Engineer: One phenylalanine on this target, at the start of a helix, has binder side chains gathered all around it. The target is a GyrI-like domain-containing protein from an unclassified Acutalibacter, and the binder is a 73-residue helical miniprotein.

Target sequence: MLTENAVIERVHLDTPIYMTGLSLVSSGLPPAFESLGLLWDRFHNNGSIPYTVDPPVEIGVSINNKDYLVGCQTFIQGQGSGLTSFTIPVGDYIKGSFSAGSFGELVDERLQTIWEDISRWAGEHGIVLSDSFSVEVYPQNTVDLERPEMYCLCPIKGTDL

Starting binder: MKSRSERYLDALKKAFKRFLRRNGELSEERERAIDEDANGAIVRFYRTRGKRKEAFRFFSKPDQLVILMMLEQ

The predicted pose of the binder on its target:
């Protein structure tokens, strides 16, 4: 079986991407791997989040060794009591795009290895990555597709903050 | 129908087994321990190894955070 490799490329964001959702650290969930999925479940059971883009886009943000945020893209900067917001700033990123034959394969296989692919590609191109954060972007209806797709963004040094 | 929580746990077990297999450290006994209690198996592994940050690179960023949180208990 041969699967197409991820598409790795340098991109520039001309506008920030706003997201609002729930924080793992603030959630009170125990330090256990099940808590990652429980956080997503809690987000999906949350009430409506104002200013969510249409069609919806779900976003995961890893803040280097500090927190993991799950939520949705909004078209204005953060708001709301009990919610956490993050702004993905304008700047340069390495984008890793990939697809799979099922949503399970997408998140169980491809997402697990995409960081390694991004890091290798950046090293080969003489690009220094920032460790400040990384982004998982889930386009609308990825779960429902026969060949779901998603992408990750990793900031290039100097983009963060 | 699997929840997102169950899918995350399944993915974690697979990733850790792949890591151990690449290093020649996966046995049937260790595989069973991971299947029965992935949290405990991973925490014990990192508590005994020493080079924690270097070994973390085989896990996703959210998984790395959870491992760090467990080690700080």
């Amino acid at each position: 079986m041969l699967t197409e490799n991820a598409v790795i490329e340098r991109v520039h964001l001309d506008t920030p991407i706003y997201m609002t959702g729930l924080s793992l650290v603030s959630s009170g969930l125990p330090p256990a791997f099940e808590s990652l999925g429980l956080l997503w479940d809690r987000f999906h059971n949350n009430g409506s989040i104002p200013y969510t883009v249409d069609p919806p886009v779900e976003i995961g943000v890893s803040i280097n060794n500090k927190d993991y945020l799950v939520g949705c893209q909004t078209f204005i900067q953060g708001q709301g009591s009990g919610l956490t917001s993050f702004t993905i700033p304008v700047g340069d990123y390495i984008k890793g795009s990939f697809s799979a034959g099922s949503f399970g394969e997408l998140v169980d296989e491809r997402l697990q290895t995409i960081w390694e692919d991004i890091s290798r590609w950046a090293g080969e191109h003489g690009i220094v990555l920032s460790d400040s954060f990384s982004v998982e972007v889930y386009p609308q209806n990825t779960v429902d597709l026969e060949r779901p797709e998603m992408y990750c963004l990793c900031p290039i040094k100097g983009t963060d903050l | 129908m699997k929840s997102r929580s169950e899918r995350y746990l399944d993915a974690l077990k697979k990733a850790f087994k792949r890591f151990l297999r690449r290093n020649g450290e996966l046995s049937e006994e260790r595989e069973r321990a991971i299947d029965e209690d992935a949290n405990g198996a991973i925490v014990r592994f990192y508590r005994t190894r020493g080079k924690r940050k270097e070994a973390f690179r085989f896990f996703s960023k959210p998984d790395q955070l959870v491992i760090l949180m467990m080690l700080e208990q």

What does the site look like?

Analyst: That residue is the target's Phe33. Binder helices 1, 3 and 5 meet around it and the neighbouring Pro31, Ala32 and Leu36, while helix 1 also reaches the target's Trp40, Phe103 and Asp108. All structures here are computed, and every effect on binding is a prediction from those models, with nothing measured.

Engineer: The first step is Arg57Pro, in binder helix 4, where the arginine has no steady target contact. Would it strengthen the predicted grip?

Analyst: No, predicted binding stays roughly where it was. Proline makes no steady contact either, and the starting sequence remains the working design.

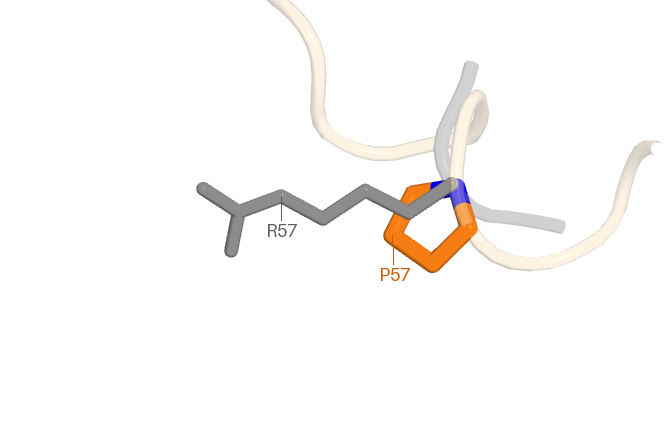
Arg57Pro has no target residue near enough to draw; close-ups show the old side chain in gray, the new one in orange and target residues in blue. Here and below, any dashes link polar atoms that lie close in one sampled model; a bond that most other predictions lack is treated as absent in the text.

Engineer: Asp63 in helix 5 rests against the target's Phe33. Before I put Asp63Ala on the order sheet, is it expected to hurt binding?

Analyst: No, it is actually predicted to help. Alanine only grazes the target's Phe33 and Leu36, so the benefit likely comes from removing a charge that is costly to bury beside nonpolar side chains. Asp63Ala enters the working design.

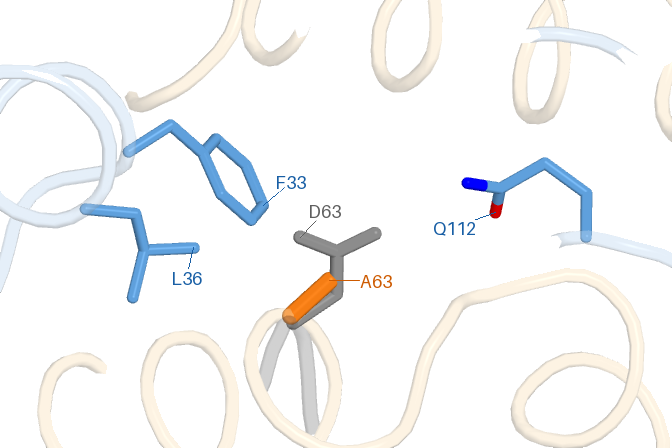
Asp63Ala beside target Phe33, Leu36 and Gln112.

Engineer: In helix 1, Arg4 touches the target's Trp40 and forms a salt bridge with its Glu58, while Tyr8 touches its Leu36. What happens with Arg4Leu/Tyr8Met?

Analyst: Predicted binding stays level. The salt bridge goes, but both new residues meet the target's Trp40, and methionine keeps Leu36. Nonpolar contact may offset the loss. Neither substitution is kept.

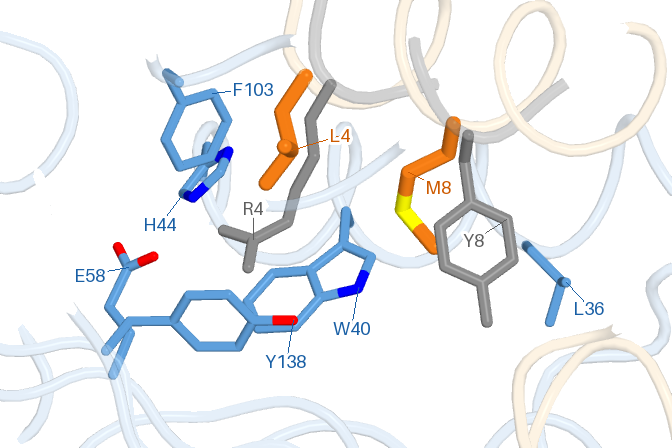
Arg4Leu/Tyr8Met near target Leu36, Trp40 and Glu58.

Engineer: Arg18 in helix 1 just brushes the target's Gln112. Would Arg18Tyr tighten the modelled grip?

Analyst: No, it stays about the same. Tyrosine finds no steady partner, suggesting a peripheral position, and arginine remains.

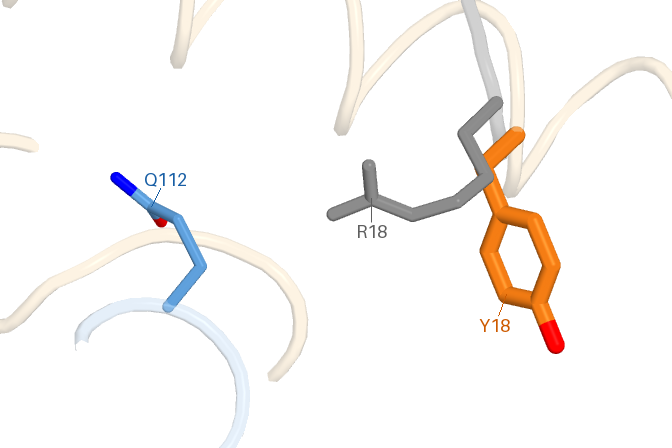
Arg18Tyr near target Gln112.

Engineer: Lys14, on the same helix, forms a salt bridge with the target's Glu109. Does Lys14Met hurt?

Analyst: No, the prediction is essentially neutral, although methionine has no steady contact. Exposed salt bridges often contribute little because water competes for both charges, which may apply here. Lysine stays.

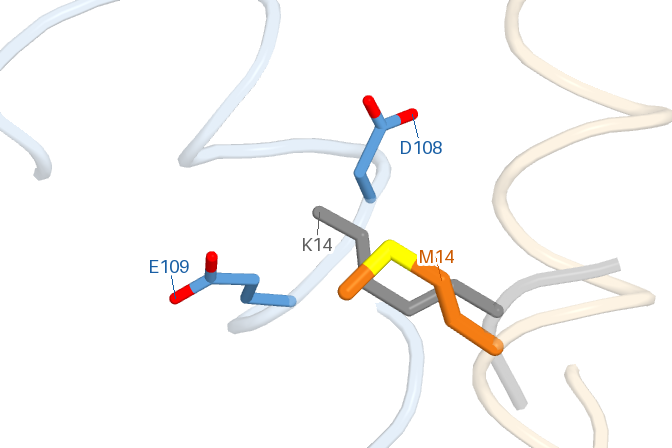
Lys14Met near target Asp108 and Glu109.

Engineer: Still in helix 1, Arg7 lies against the target's Phe103 and Leu12 against its Phe33. What happens when the binder carries Arg7Leu/Leu12Ala?

Analyst: Predicted binding improves greatly, and both join the working design. Leu7 settles on the target's Gly104, Val107 and Asp108, while Ala12 still touches Phe33. The binder's Tyr8 gains the target's Val107, and its Asn39 gains Phe33. Leucine plausibly suits that largely nonpolar patch while alanine lets the helix seat differently, but the credit cannot be divided.

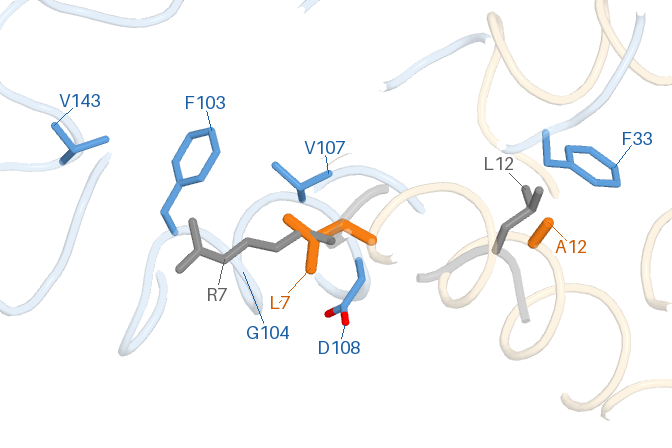
Arg7Leu/Leu12Ala with target Phe33, Phe103, Gly104, Val107 and Asp108.

Engineer: Arg44 in helix 3 has no steady contact, and Arg57 now grazes the target's Glu116. Would Arg44Asp/Arg57Pro strengthen predicted binding?

Analyst: No, it stays roughly where it was. Neither new residue engages the target steadily, which probably explains why even a charge reversal passes unnoticed. The pair is dropped.

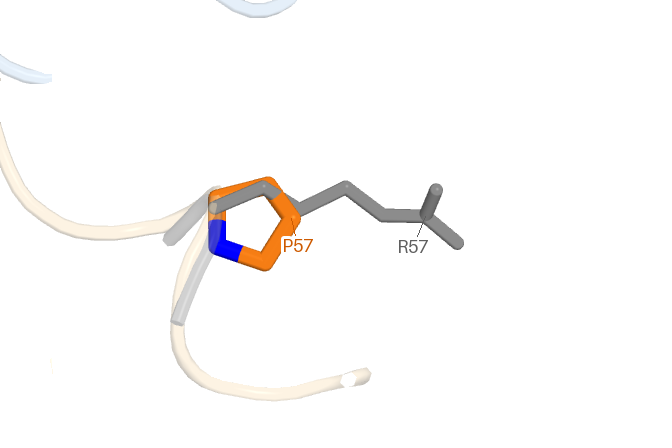
Arg57Pro, with no target residue close enough to show.

Engineer: Arg21 in helix 1 has no steady contact, and Ile42 in helix 3 leans on the target's Phe33. Is Arg21Asp/Ile42Leu expected to hurt?

Analyst: Yes, predicted binding suffers, so neither is kept. Asp21 has no steady contact and Leu42 still meets the target's Phe33, a ring that the binder's Phe59 gains and its Asn39 stops packing against. Leucine's different branching or the new negative charge could be responsible; the contacts don't settle it.

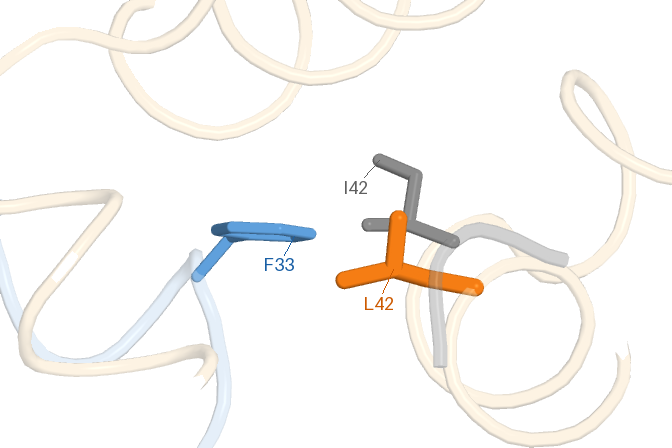
Ile42Leu against target Phe33.

Engineer: What happens with Ile42Thr alone, at that same contact with the target's Phe33?

Analyst: Binding is predicted to stay level. Threonine keeps the contact, and the binder's Phe59 and Asn39 change as in the previous step, so those changes hardly explain the earlier loss. Threonine branches close to the backbone like isoleucine, which may matter. Ile42 stays.

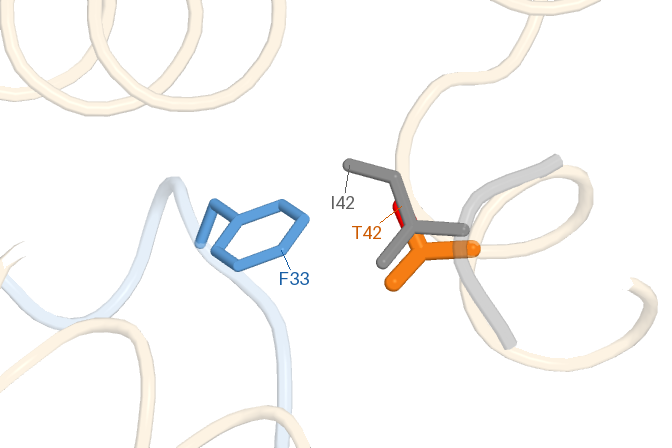
Ile42Thr against target Phe33.

Engineer: The binder's Leu68, in helix 5, touches the target's Asn65. Would Leu68Arg strengthen the modelled grip?

Analyst: No, it barely moves. Arginine keeps the contact and adds a hydrogen bond to that asparagine, perhaps merely replacing one with water. It is not carried forward.

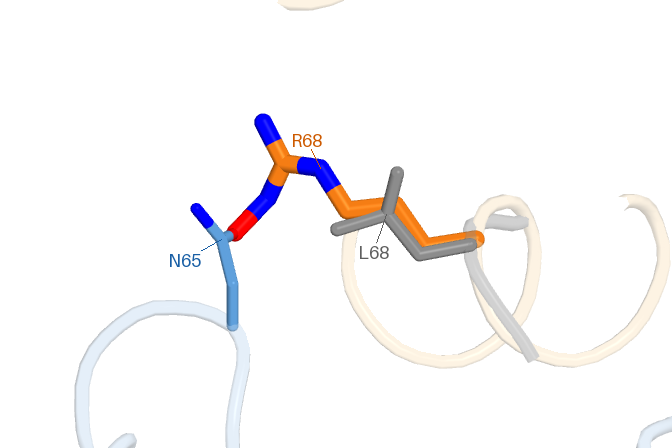
Leu68Arg beside target Asn65.

Engineer: Arg57 skims the target's Glu116, and Val66 in helix 5 sits against its Ala32, Phe33 and Leu36. Before I order Arg57Leu/Val66His, does it hurt?

Analyst: Yes, predicted binding suffers badly, and both are rejected. Leu57 only skims the target. His66 touches the target's Pro31, Ala32 and Phe33 and hydrogen-bonds to the Ala32 backbone, but loses Leu36, while the binder's Met69 loses Pro31. Since position 57 tolerates proline, the likelier cause is a larger, polar ring in valine's snug nonpolar spot.

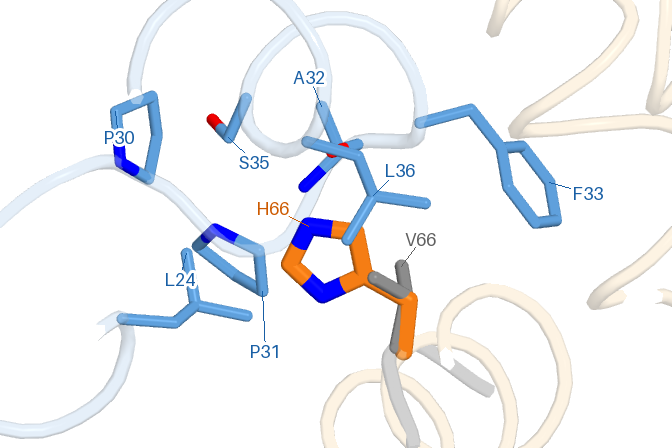
Val66His among target Pro31, Ala32, Phe33 and Leu36.

Engineer: Leu7 covers the target's Gly104, Val107 and Asp108. Asn39 in helix 3 touches its Ala32 and Phe33 and hydrogen-bonds to Glu34 and the Phe33 backbone. What happens with Leu7Val/Asn39Ser?

Analyst: Predicted binding stays level. Valine retains only the target's Val107, and serine grazes Phe33 without either hydrogen bond. Those bonds appear dispensable, though the binder's Leu9 newly reaches Phe33 and may compensate. The working design is unchanged.

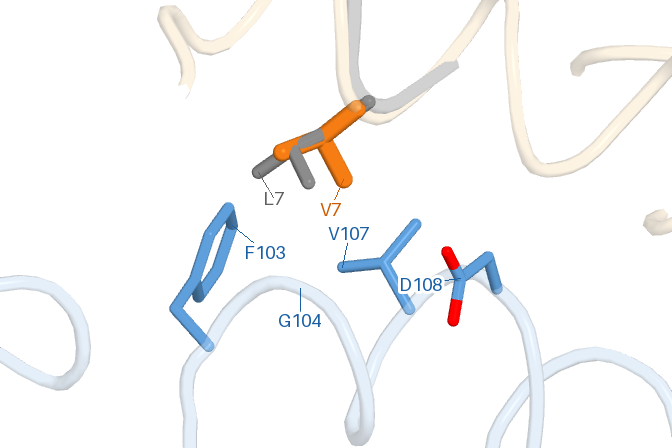
Leu7Val near target Gly104, Val107 and Asp108.

Engineer: Phe58 in helix 4 lightly touches the target's Gln112 and Glu116, and Leu68 meets its Asn65. Would Phe58Tyr/Leu68Tyr improve the predicted hold?

Analyst: No, it stays about where it was. The first tyrosine brushes the target's Gln112 and the second keeps Asn65. Both positions seem to lie on a forgiving rim, and neither substitution is adopted.

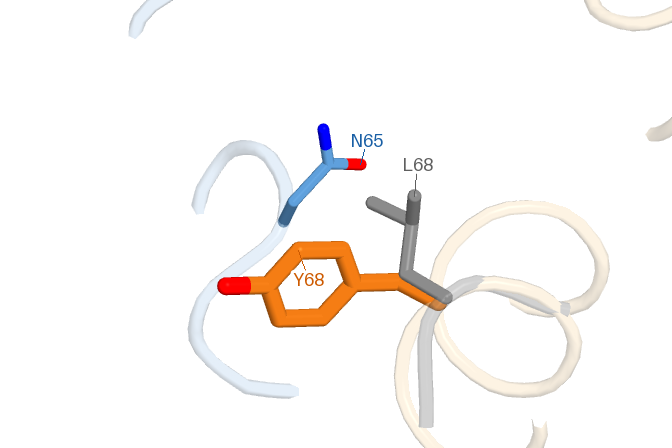
Leu68Tyr beside target Asn65.

Engineer: Back to Arg21, which has no steady target contact. Does Arg21Met hurt?

Analyst: No, it is predicted to be essentially neutral, and is not kept. Methionine has no steady partner either. Losing arginine therefore seems harmless, although aspartate here could still be unfavorable.

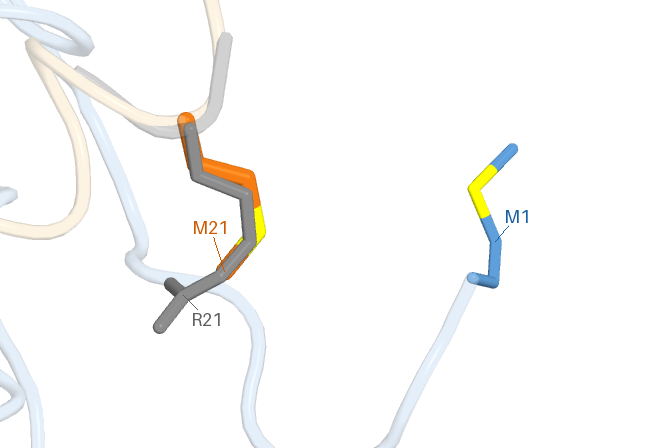
Arg21Met near target Met1.

Engineer: Ala12 touches the target's Phe33. What happens when the binder carries Ala12Phe?

Analyst: Binding is predicted to deteriorate, so alanine stays. The new ring meets the target's Phe33, but the binder's Ser60 loses a backbone hydrogen bond to the target's Gln112, and Lys61 leaves the target's Trp115. Extra bulk probably shifts how the binder sits, consistent with the earlier gain that included shrinking this residue.

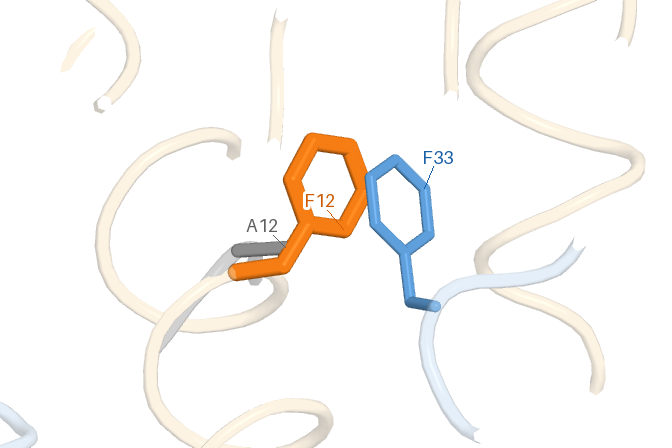
Ala12Phe against target Phe33.

Engineer: Lys61 in helix 5 lies on the target's Trp115. Would Lys61Trp strengthen the modelled grip?

Analyst: No, it stays roughly the same. Tryptophan reaches the target's Ser62, Asn64, Asp131, Phe133 and Ser134, but gives up Trp115, and the binder's Ser60 again loses its backbone bond. This looks like an even trade onto a mostly polar surface. Lysine remains.

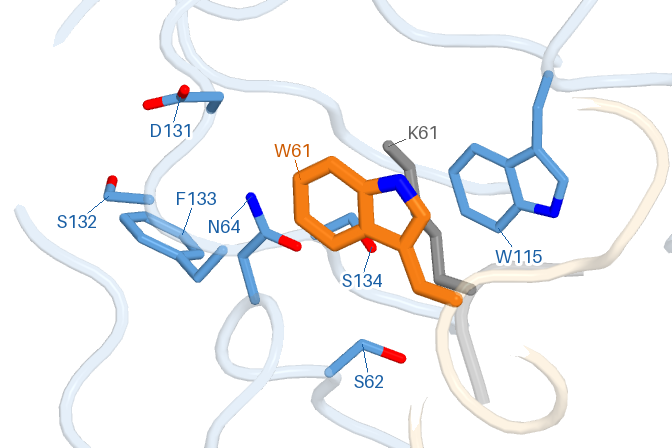
Lys61Trp near target Ser62, Trp115, Phe133 and Ser134.

Engineer: Val66 sits on the target's Ala32, Phe33 and Leu36, and Gln73, at the binder's tip, touches its Pro31. Is Val66Trp/Gln73Trp expected to hurt?

Analyst: Yes, predicted binding suffers severely, and the pair is discarded. Trp73 keeps the target's Pro31. Trp66 spreads over the target's Leu24, Pro30 through Phe33, and Ser35, and bonds to the Ala32 backbone. As with histidine, however, it loses Leu36 and the binder's Met69 loses Pro31. That repetition suggests crowding at position 66, though neither substitution there appears alone.

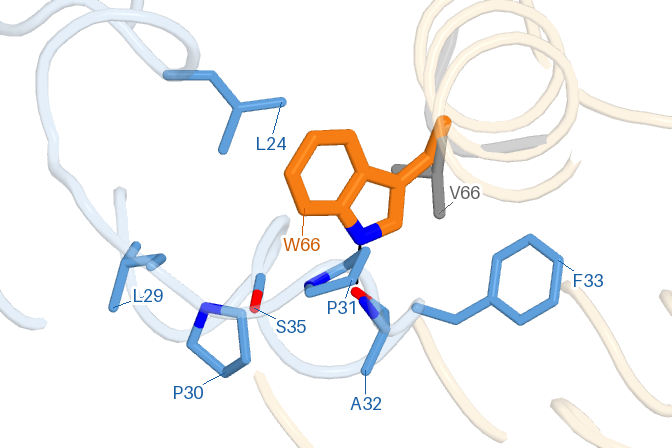
Val66Trp among target Leu24, Pro30, Pro31, Ala32, Phe33 and Ser35.

Engineer: Pro62 in helix 5 rests on the target's Leu36 and Tyr68, and the binder's Leu68 on the target's Asn65. What happens with Pro62Phe/Leu68Arg?

Analyst: Predicted binding deteriorates sharply, so neither is kept. Arginine still meets the target's Asn65, and phenylalanine adds its Leu24, Phe33 and Ser35. Yet the binder's Val66 loses Leu36, Gln73 loses Pro31, and Tyr8 loses its hydrogen bond to the target's Trp40. Leu68Arg alone is neutral, which points to the phenylalanine wedging into an already filled space.

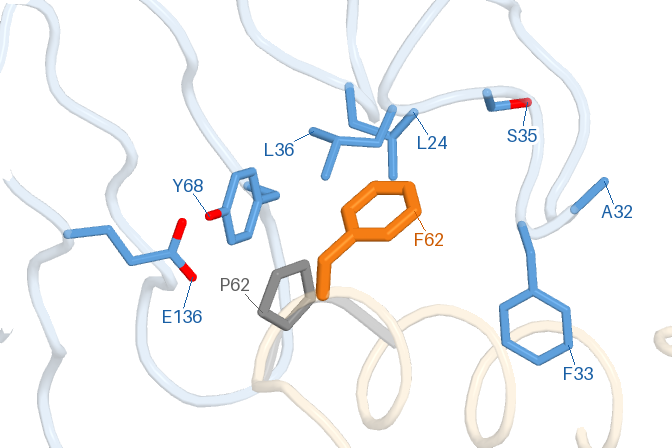
Pro62Phe among target Leu24, Phe33, Leu36 and Tyr68.

Engineer: Would Pro62Lys, at that same spot on the target's Leu36 and Tyr68, strengthen the predicted grip?

Analyst: No, it stays roughly where it was, and proline remains. Lysine keeps both contacts and forms a salt bridge with the target's Glu136, though the binder's Tyr8 again loses its bond to Trp40. A slim, flexible chain apparently fits where a rigid aromatic ring does not.

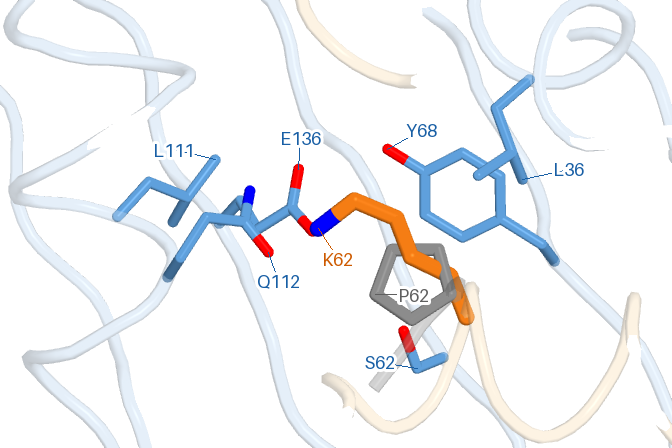
Pro62Lys with target Leu36, Tyr68 and Glu136.

Engineer: Which design comes out best overall?

Analyst: The one carrying Arg7Leu/Leu12Ala/Asp63Ala. It is predicted to bind far better than the start, with a confidently modelled interface.

Final binder: MKSRSELYLDAAKKAFKRFLRRNGELSEERERAIDEDANGAIVRFYRTRGKRKEAFRFFSKPAQLVILMMLEQ

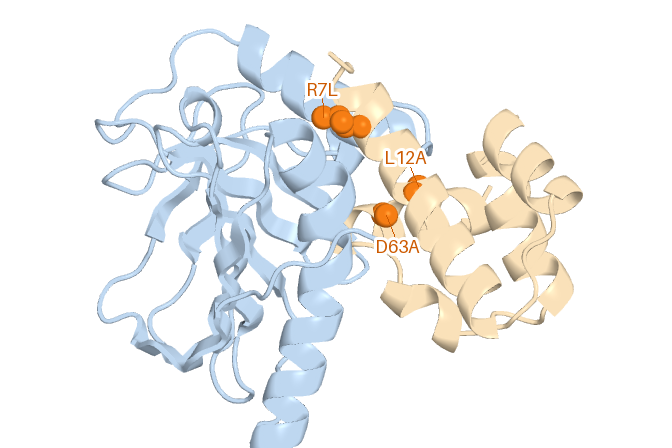
The whole final complex, with the target pale blue, the binder pale orange and the side chains that differ from the start as orange spheres.

Engineer: So what does this target want from a binder?

Analyst: The predictions favor a close, nonpolar fit around the target's Phe33 and Leu36. That means small, uncharged binder residues at 12 and 63, a compact one like valine at 66, proline or a slim chain at 62, and isoleucine or threonine at 42. Binder Ile67, Met69 and Met70 complete the cover over the target's Phe33 and Pro31. On helix 1, the models favor an aliphatic residue at 7 facing the target's Val107, with Tyr8 lying against its Trp40.

They disfavor a charge at 63 and bulky rings at 12, 62 and 66, even when those rings touch more of the target. Outer positions such as 14, 18, 57, 61 and 68 tolerate change, but extra hydrogen bonds or aromatic surface there bring no predicted gain.